Antibody mutations against a pentapeptide repeat protein

The target is a pentapeptide repeat protein from Pseudomonadota.

Target sequence: MQVQIDSQTFDRTLPSTTGWEENSFWYCTFTGLNEEGGSIDSAFLSCKFAHCEWYWGLFNMAVFVGVKFTDCTFRGTSFAGCKFVECEFVRCHFTTDNLGGSCSFNDTRWYSCSQSGTRGIEHVFKDAF

Starting antibody Fv, numbered sequentially along each chain: VH: QVQLVQSGAEVKKPGASVKVSCKGSGYTFEDFVIHWVRQAPGQRLEWIGEIVPLIDKPYYNQKFKGRVTLTVDISASTAYMELSSLRSEDTAVYYCARYAFDSVKNELSSVWGQGTLVTVSS VL: DVVMTQSPLSLPVTPGEPASISCRSSQSVLDRRGKTHLNWYLQKPGQSPQLLIYGVSNRASGVPDRFSGSGSGTDFTLKISRVEAEDVGVYYCMQALNYTLTFGQGTKVEIK

Predicted structure:
Amino acid sequence: MQVQIDSQTFDRTLPSTTGWEENSFWYCTFTGLNEEGGSIDSAFLSCKFAHCEWYWGLFNMAVFVGVKFTDCTFRGTSFAGCKFVECEFVRCHFTTDNLGGSCSFNDTRWYSCSQSGTRGIEHVFKDAF
Amino acid sequence: QVQLVQSGAEVKKPGASVKVSCKGSGYTFEDFVIHWVRQAPGQRLEWIGEIVPLIDKPYYNQKFKGRVTLTVDISASTAYMELSSLRSEDTAVYYCARYAFDSVKNELSSVWGQGTLVTVSS
Amino acid sequence: DVVMTQSPLSLPVTPGEPASISCRSSQSVLDRRGKTHLNWYLQKPGQSPQLLIYGVSNRASGVPDRFSGSGSGTDFTLKISRVEAEDVGVYYCMQALNYTLTFGQGTKVEIK
């Protein structure tokens, strides 16, 4: 069952009735999320993420279209089968978990994305930006 | 050649503060988390916290929150641990450690500093 | 919080004989990705801790194959198949679930 969530703002938490699985978020803003683990397989269209952190996150087949990430941090987070279309990364950081495990990008596609001040994703930027 | 070199031993009075440095070399300093661990005489190793240099963000053991401050100076490839309001039970050897996981080889490595003895006595 | 408990705390050994050290965690140290965050360290007298085993059973680079780790759930074991004089020191298990590190009490291994 998939739900379209439109024009919502989520501060520090998602509502308990709104999960990361099989939903679509349109024109939503996510601020200050601090996620430990968890699986994300939703679609995000024209959304914004600001000051969010994922530790050991799994973005599994997630789709991002026209999404802006600002001041977000990904620690030891996996992106598997994801698509990023016309997304922007501003001052984001992709870094390691507590034992030095890096973020991973398997079968993840990037189309016309941009970045400024973003660190730890340089190896994937050469083909996508 | 990854190496962590710590500042020298310190003797402090109760109520004072101490700042221990940990200089990294042989790797890209900002890419890897630095942990701080202490060992009081005859006691187990005790985790103090970690700092992620790339984002300059510390994560603390709650036992020490409010008394410990972890910082980094990326340009000097140096991490710092400051512990305030010292008590005699804070007498310990303080270590910094860096971990790296090579996901291609599936290999974990760790490098520890030589330790810094901090003695708190009246 | 996770509590790590080692047994025994003192282990006198004869060179050439096997040794076994037990570690129990108060809760699972398995992450959602299926990795078990249990490591073993040796701290030789006057030295910093050195990594022996990570992820339950993987030997760190340069660690002799006489060291082996096993276990699952909350119960873990470090074995030394034939103890050598250079193996003396204090052995620690450590959990690293999430960003925290938690050590066991240590097991002092010494030649009797």

All structures and outcomes here come from comparing computed models, and none is measured.

1. Q: Heavy-chain Glu50 forms a salt bridge with target Arg75, Leu54 touches target His93 and Arg119, Tyr59 hydrogen-bonds to target Glu53, and Tyr99 rests on target Leu99. What do E50S, L54W, Y59R and Y99W do together?

A: Predicted binding is far weaker, and the parent stays. The variant cannot be placed reliably, so salt-bridge loss and crowding by tryptophan are only possible causes.

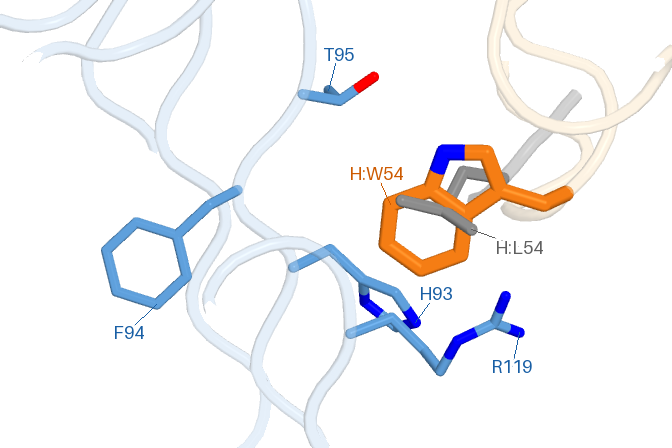
Heavy-chain L54W is overlaid on the parent's pose near target His93 and Arg119, with the old side chain gray, the new orange and the target blue. Only one of the repeated predictions is pictured each time, with dashes for its possible hydrogen bonds; the text follows the consensus of the predictions, so the two can differ.

2. Q: Heavy-chain Phe32 grazes target Thr96, and Leu54 meets target His93 and Arg119. Light-chain Leu30 has no steady contact, while Asn98 contacts target Tyr55, Trp56 and Asn98. What follows from heavy-chain F32H and L54E with light-chain L30V and N98P?

A: Predicted affinity is about the same, so the parent remains. The glutamate pairs with target Arg119, and the proline lies against target Glu36, Tyr55 and Trp56. Losses elsewhere, along target Asn98 to Gly100, may offset these gains.

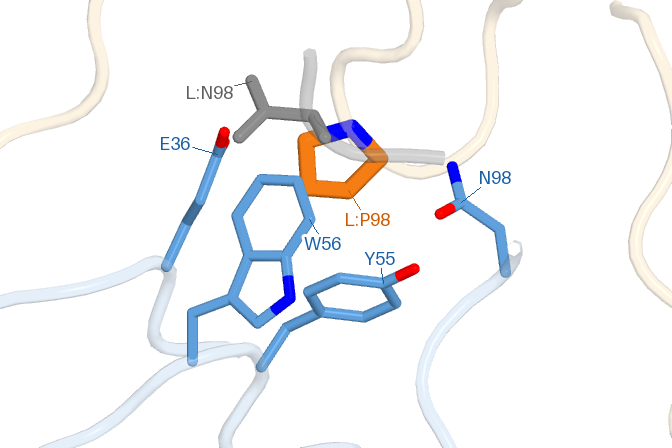
Light-chain N98P is shown with target Glu36, Tyr55, Trp56 and Asn98.

3. Q: What does heavy-chain Y59E do alone, replacing a hydrogen-bond partner of target Glu53?

A: Predicted binding hardly changes, and the mutation is dropped. The glutamate makes no lasting contact, suggesting that this bond is dispensable.

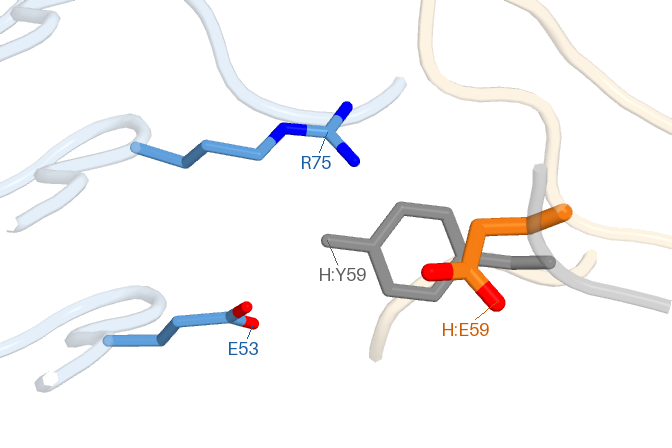
Heavy-chain Y59E is shown with target Glu53 and Arg75.

4. Q: Heavy-chain Leu54 lies against target His93 and Arg119. What does L54M do?

A: Predicted affinity is higher, and this variant becomes the parent. Methionine keeps both contacts and adds target Thr95, probably because its longer, flexible side chain fits the surface more closely. Heavy-chain Asp31 also gains a backbone hydrogen bond to target Thr96.

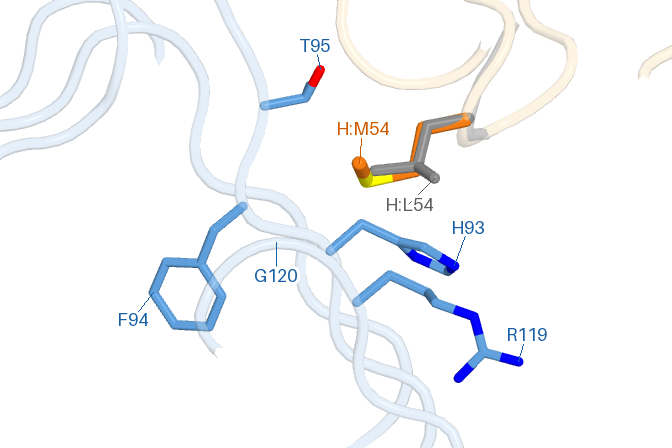
Heavy-chain L54M is shown with target His93, Thr95 and Arg119.

5. Q: Heavy-chain Val33 and Ala100 only brush the target, Met54 reaches target Thr95, and light-chain Asn98 makes backbone hydrogen bonds to target Tyr55 and Asn98. What about heavy-chain V33P, M54L and A100S with light-chain N98K?

A: The parent stays, as predicted binding is similar. The lysine forms a salt bridge with target Glu36, perhaps compensating for the return to leucine, which loses target Thr95.

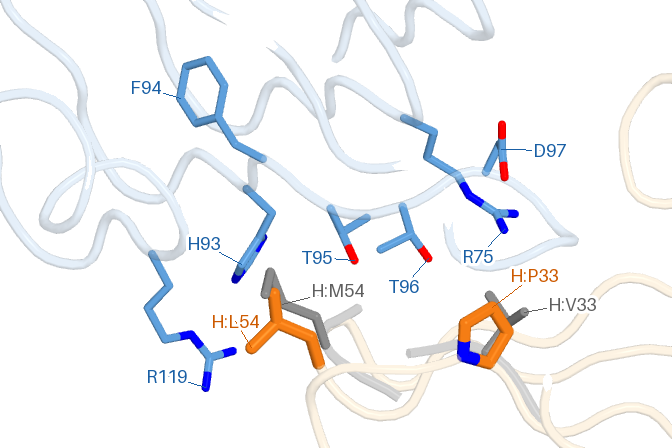
Heavy-chain M54L and V33P are shown with target Arg75, His93 and Thr95.

6. Q: Heavy-chain Phe32 touches target Thr96, while Met54 and Ile55 together cover target Thr73, His93, Thr95 and Arg119. Light-chain Met94 grazes target Leu99. How do heavy-chain F32L, M54L and I55N fare with light-chain M94V?

A: Predicted affinity is much lower, and the set is discarded. No dependable pose is available to explain why, though polar asparagine may be a poor substitute for isoleucine's packing.

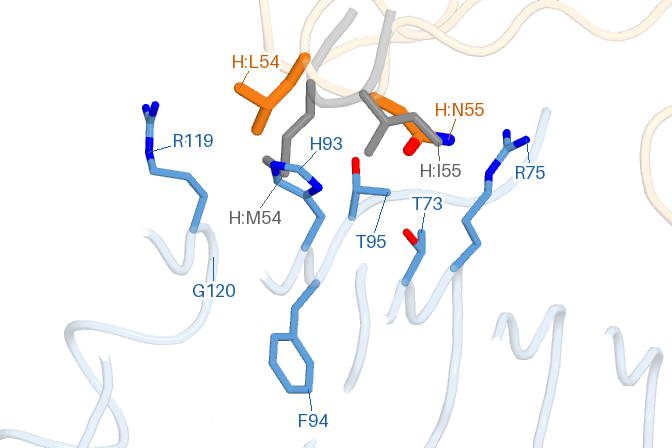
Heavy-chain M54L and I55N are shown with target Thr73, His93 and Thr95.

7. Q: Heavy-chain Phe101 shares a backbone-to-backbone hydrogen bond with target Gly100. What does F101Y do?

A: Predicted binding is essentially unchanged, and the parent is kept. The bond persists, as expected for a contact that uses neither side chain.

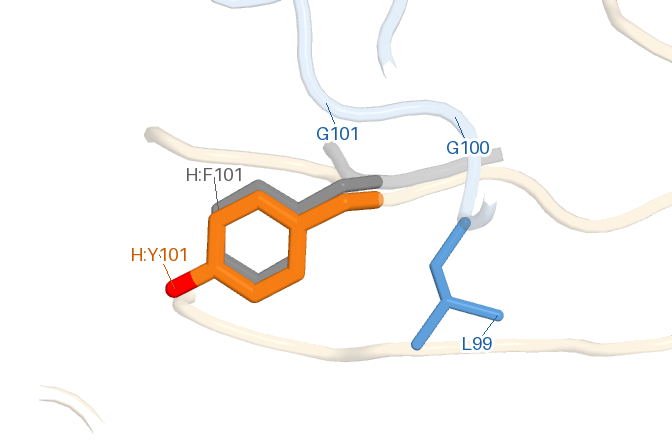
Heavy-chain F101Y is shown with target Leu99, Gly100 and Gly101.

8. Q: Heavy-chain Tyr59 and Tyr99 contact target Glu53 and Leu99 respectively, and light-chain Asp31 and Tyr99 touch target Trp56 and Tyr55. What comes of heavy-chain Y59R and Y99W with light-chain D31N and Y99H?

A: Predicted binding is weaker, so none is kept. The histidine hydrogen-bonds to target Glu36. The arginine pairs with target Glu53 but sits near the positive target Arg75, so repulsion may contribute. Heavy-chain Met54 also loses target Thr95.

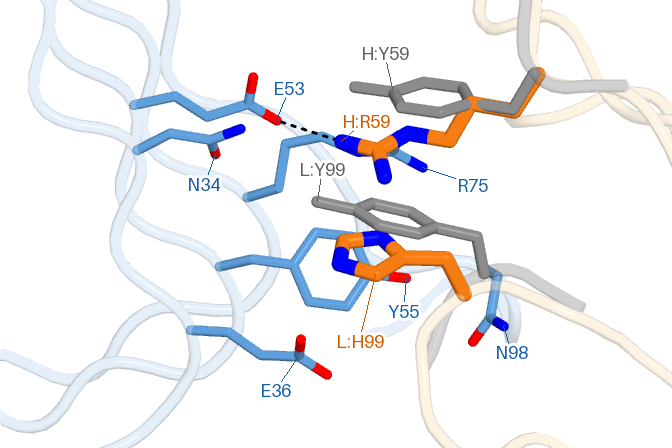
Light-chain Y99H and heavy-chain Y59R are shown with target Glu36, Glu53 and Arg75.

9. Q: Heavy-chain Val33 skims the target, and Met54 reaches target Thr95. Light-chain His37 touches target Trp56, and Asn98 bonds to target Tyr55 and Asn98. What do heavy-chain V33P and M54L do with light-chain H37R and N98Y?

A: Predicted affinity holds level, leaving the parent in place. The arginine gains a salt bridge to target Asp97, and the tyrosine meets target Glu36 and Tyr55. Giving up methionine's contact with target Thr95 may cancel any benefit.

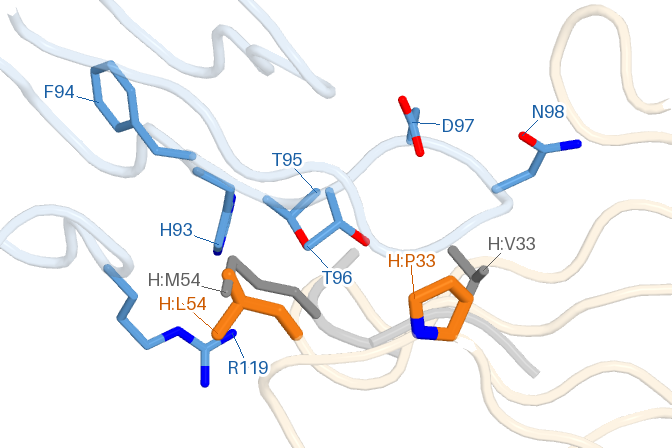
Heavy-chain M54L and V33P are shown with target His93, Thr95 and Asp97.

10. Q: Heavy-chain Val33 brushes the target, and Phe101 bonds to target Gly100. Light-chain Asp31 touches target Trp56, and Asn98 bonds to target Tyr55 and Asn98. What happens with heavy-chain V33P and F101Y plus light-chain D31N and N98K?

A: Predicted binding is stronger, and all four join the parent. The lysine hydrogen-bonds to target Asn34 and lies along target Glu36 and Tyr55, while the other three keep their predecessors' contacts. Lysine near an acidic residue may help, this time with heavy-chain Met54 retained, but its effect is not isolated.

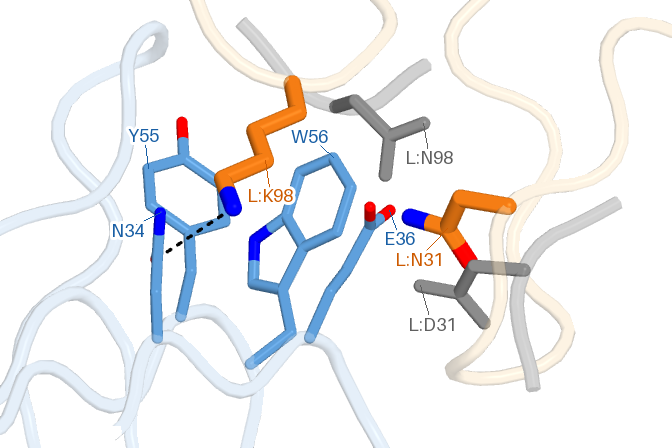
Light-chain N98K and D31N are shown with target Asn34, Glu36, Tyr55 and Trp56.

11. Q: Light-chain Arg32 touches target Glu36 and Gly37, and Arg33 contacts target Trp56, Gly76 and Ser78. Light-chain Leu97 and Tyr99 bond to target Asn98, the tyrosine also contacting target Glu53 and Tyr55. What do R32K, R33N, L97M and Y99E do?

A: The set gives higher predicted affinity and is carried forward. The lysine, asparagine and methionine retain target Glu36, Trp56 and Asn98 respectively, while the glutamate only grazes target Asn98. Several hydrogen bonds disappear, so the contacts do not explain the gain.

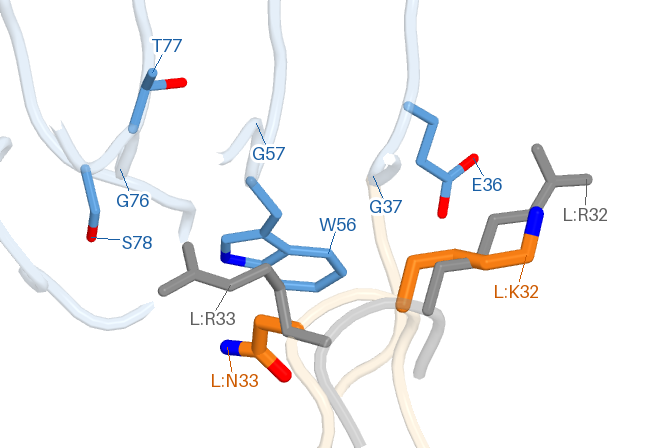
Light-chain R33N and R32K are shown with target Glu36, Trp56, Gly76 and Ser78.

12. Q: Heavy-chain Glu50 pairs with target Arg75, and Tyr99 touches target Leu99. Light-chain Lys32 meets target Glu36, and His37 meets target Trp56 and Leu99. What about heavy-chain E50I and Y99S with light-chain K32N and H37I?

A: Predicted affinity is lower, and the parent stays. Packing partners remain and the asparagine hydrogen-bonds to target Glu36, but isoleucine cannot form the salt bridge. That loss, shared with step 1, is a plausible cause, although both steps also replace heavy-chain Tyr99.

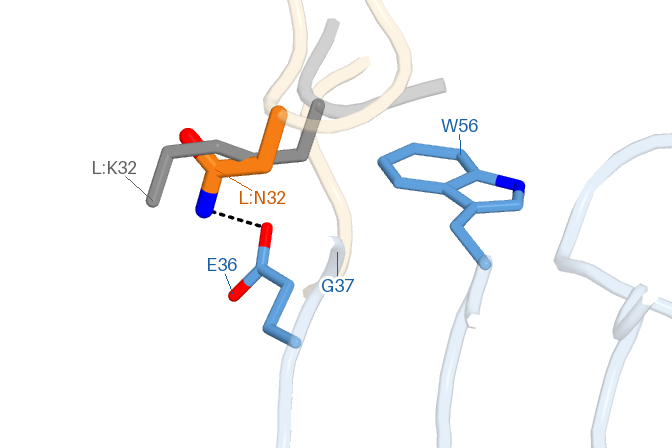
Light-chain K32N is shown with target Glu36, Gly37 and Trp56.

13. Q: Heavy-chain Phe32, Ile55, Tyr59 and Leu108 contact, in turn, target Thr96, Thr73 with His93, Arg75, and Leu99. What follows from F32K, I55L, Y59D and L108P?

A: With weaker predicted binding, the set is dropped. The new leucine meets target Arg75, His93 and Thr95, but the lysine and proline lose steady contact and the aspartate lacks tyrosine's hydrogen bond. Lost nonpolar packing probably contributes.

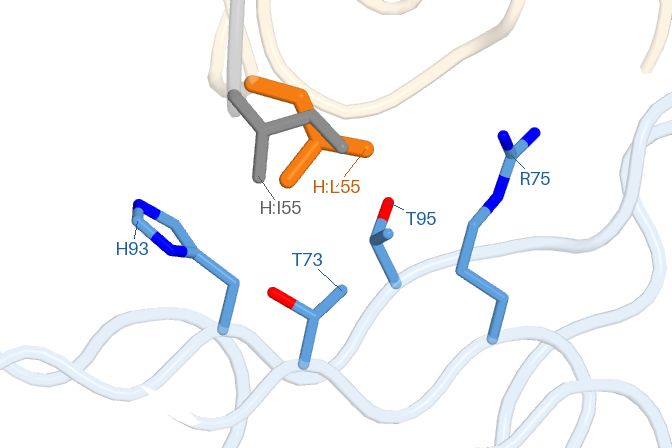
Heavy-chain I55L is shown with target Thr73, Arg75, His93 and Thr95.

14. Q: Light-chain His37 touches target Trp56 and Leu99. What does H37T do?

A: Predicted affinity barely moves, and histidine stays. Threonine keeps only target Leu99, perhaps tolerably because other light-chain residues cover target Trp56.

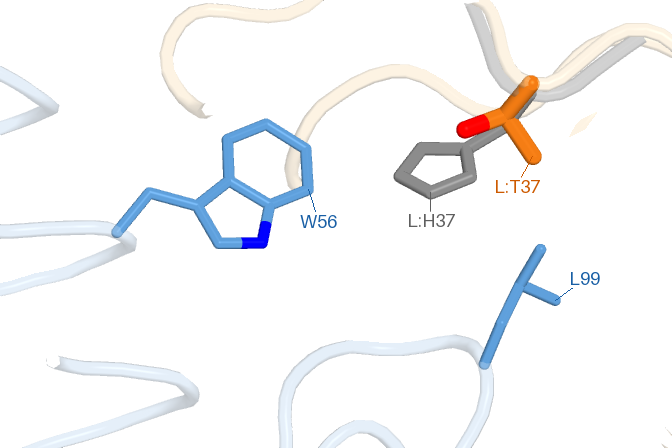
Light-chain H37T is shown with target Trp56 and Leu99.

15. Q: Light-chain Met97 makes a backbone hydrogen bond to target Asn98. What does M97F do?

A: Predicted binding is comparable, so methionine remains. The bond survives, apparently indifferent to which of these nonpolar side chains is present.

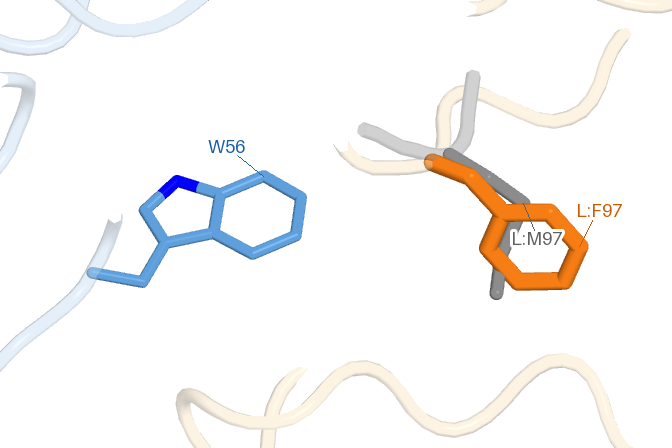
Light-chain M97F is shown with target Trp56.

16. Q: Heavy-chain Pro33 skims the target, and Met54 covers target His93, Thr95, Arg119 and Gly120. Heavy-chain His35 and light-chain Met97 hydrogen-bond to target Asn98. How do heavy-chain P33H, H35T and M54Y fare with light-chain M97Y?

A: Predicted binding is far weaker, and the parent is retained. No trustworthy pose emerges, but added bulk and removal of the hydrogen-bonding histidine are possible reasons.

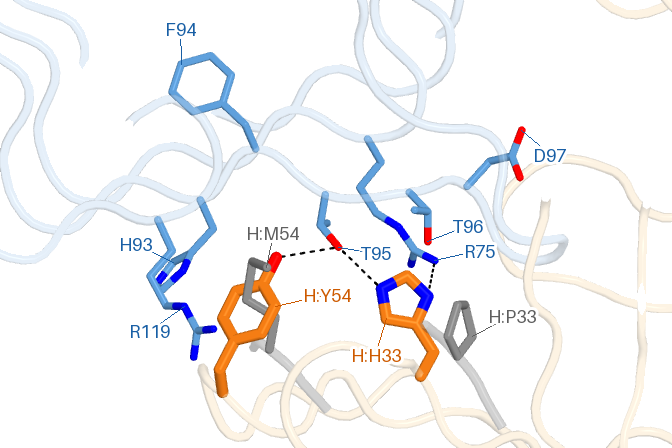
Heavy-chain M54Y and P33H are shown with target Arg75, His93, Thr95 and Arg119.

The best design comes from step 11, with far higher predicted affinity than the start. It carries heavy-chain V33P, L54M and F101Y, and light-chain D31N, R32K, R33N, L97M, N98K and Y99E.

Final sequence: VH: QVQLVQSGAEVKKPGASVKVSCKGSGYTFEDFPIHWVRQAPGQRLEWIGEIVPMIDKPYYNQKFKGRVTLTVDISASTAYMELSSLRSEDTAVYYCARYAYDSVKNELSSVWGQGTLVTVSS VL: DVVMTQSPLSLPVTPGEPASISCRSSQSVLNKNGKTHLNWYLQKPGQSPQLLIYGVSNRASGVPDRFSGSGSGTDFTLKISRVEAEDVGVYYCMQAMKETLTFGQGTKVEIK

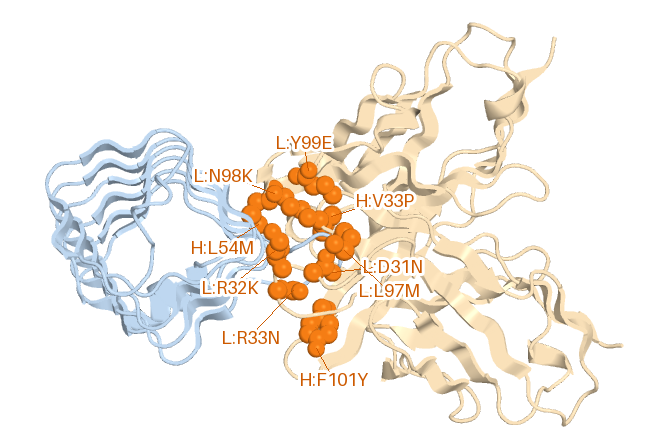
The final complex shows the target in pale blue, the binder in pale orange and the mutated side chains as orange spheres.

The predictions favor flexible, nonpolar methionine at heavy-chain 54, against target His93, Thr95 and Arg119; this is the only gain traced to a single mutation. Less directly, they favor keeping acidic heavy-chain Glu50 opposite target Arg75, heavy-chain His35 bonded to target Asn98, and the packing of heavy-chain Phe32, Ile55, Tyr99 and Leu108. Light-chain Lys98 appears to suit target Glu36, Tyr55 and Trp56. Heavy-chain 101 and light-chain 97 bond through the backbone and tolerate similar side chains.

The predictions disfavor combinations that remove the salt bridge to target Arg75, strip nonpolar contacts, or place a large aromatic residue at heavy-chain 54 or arginine at heavy-chain 59.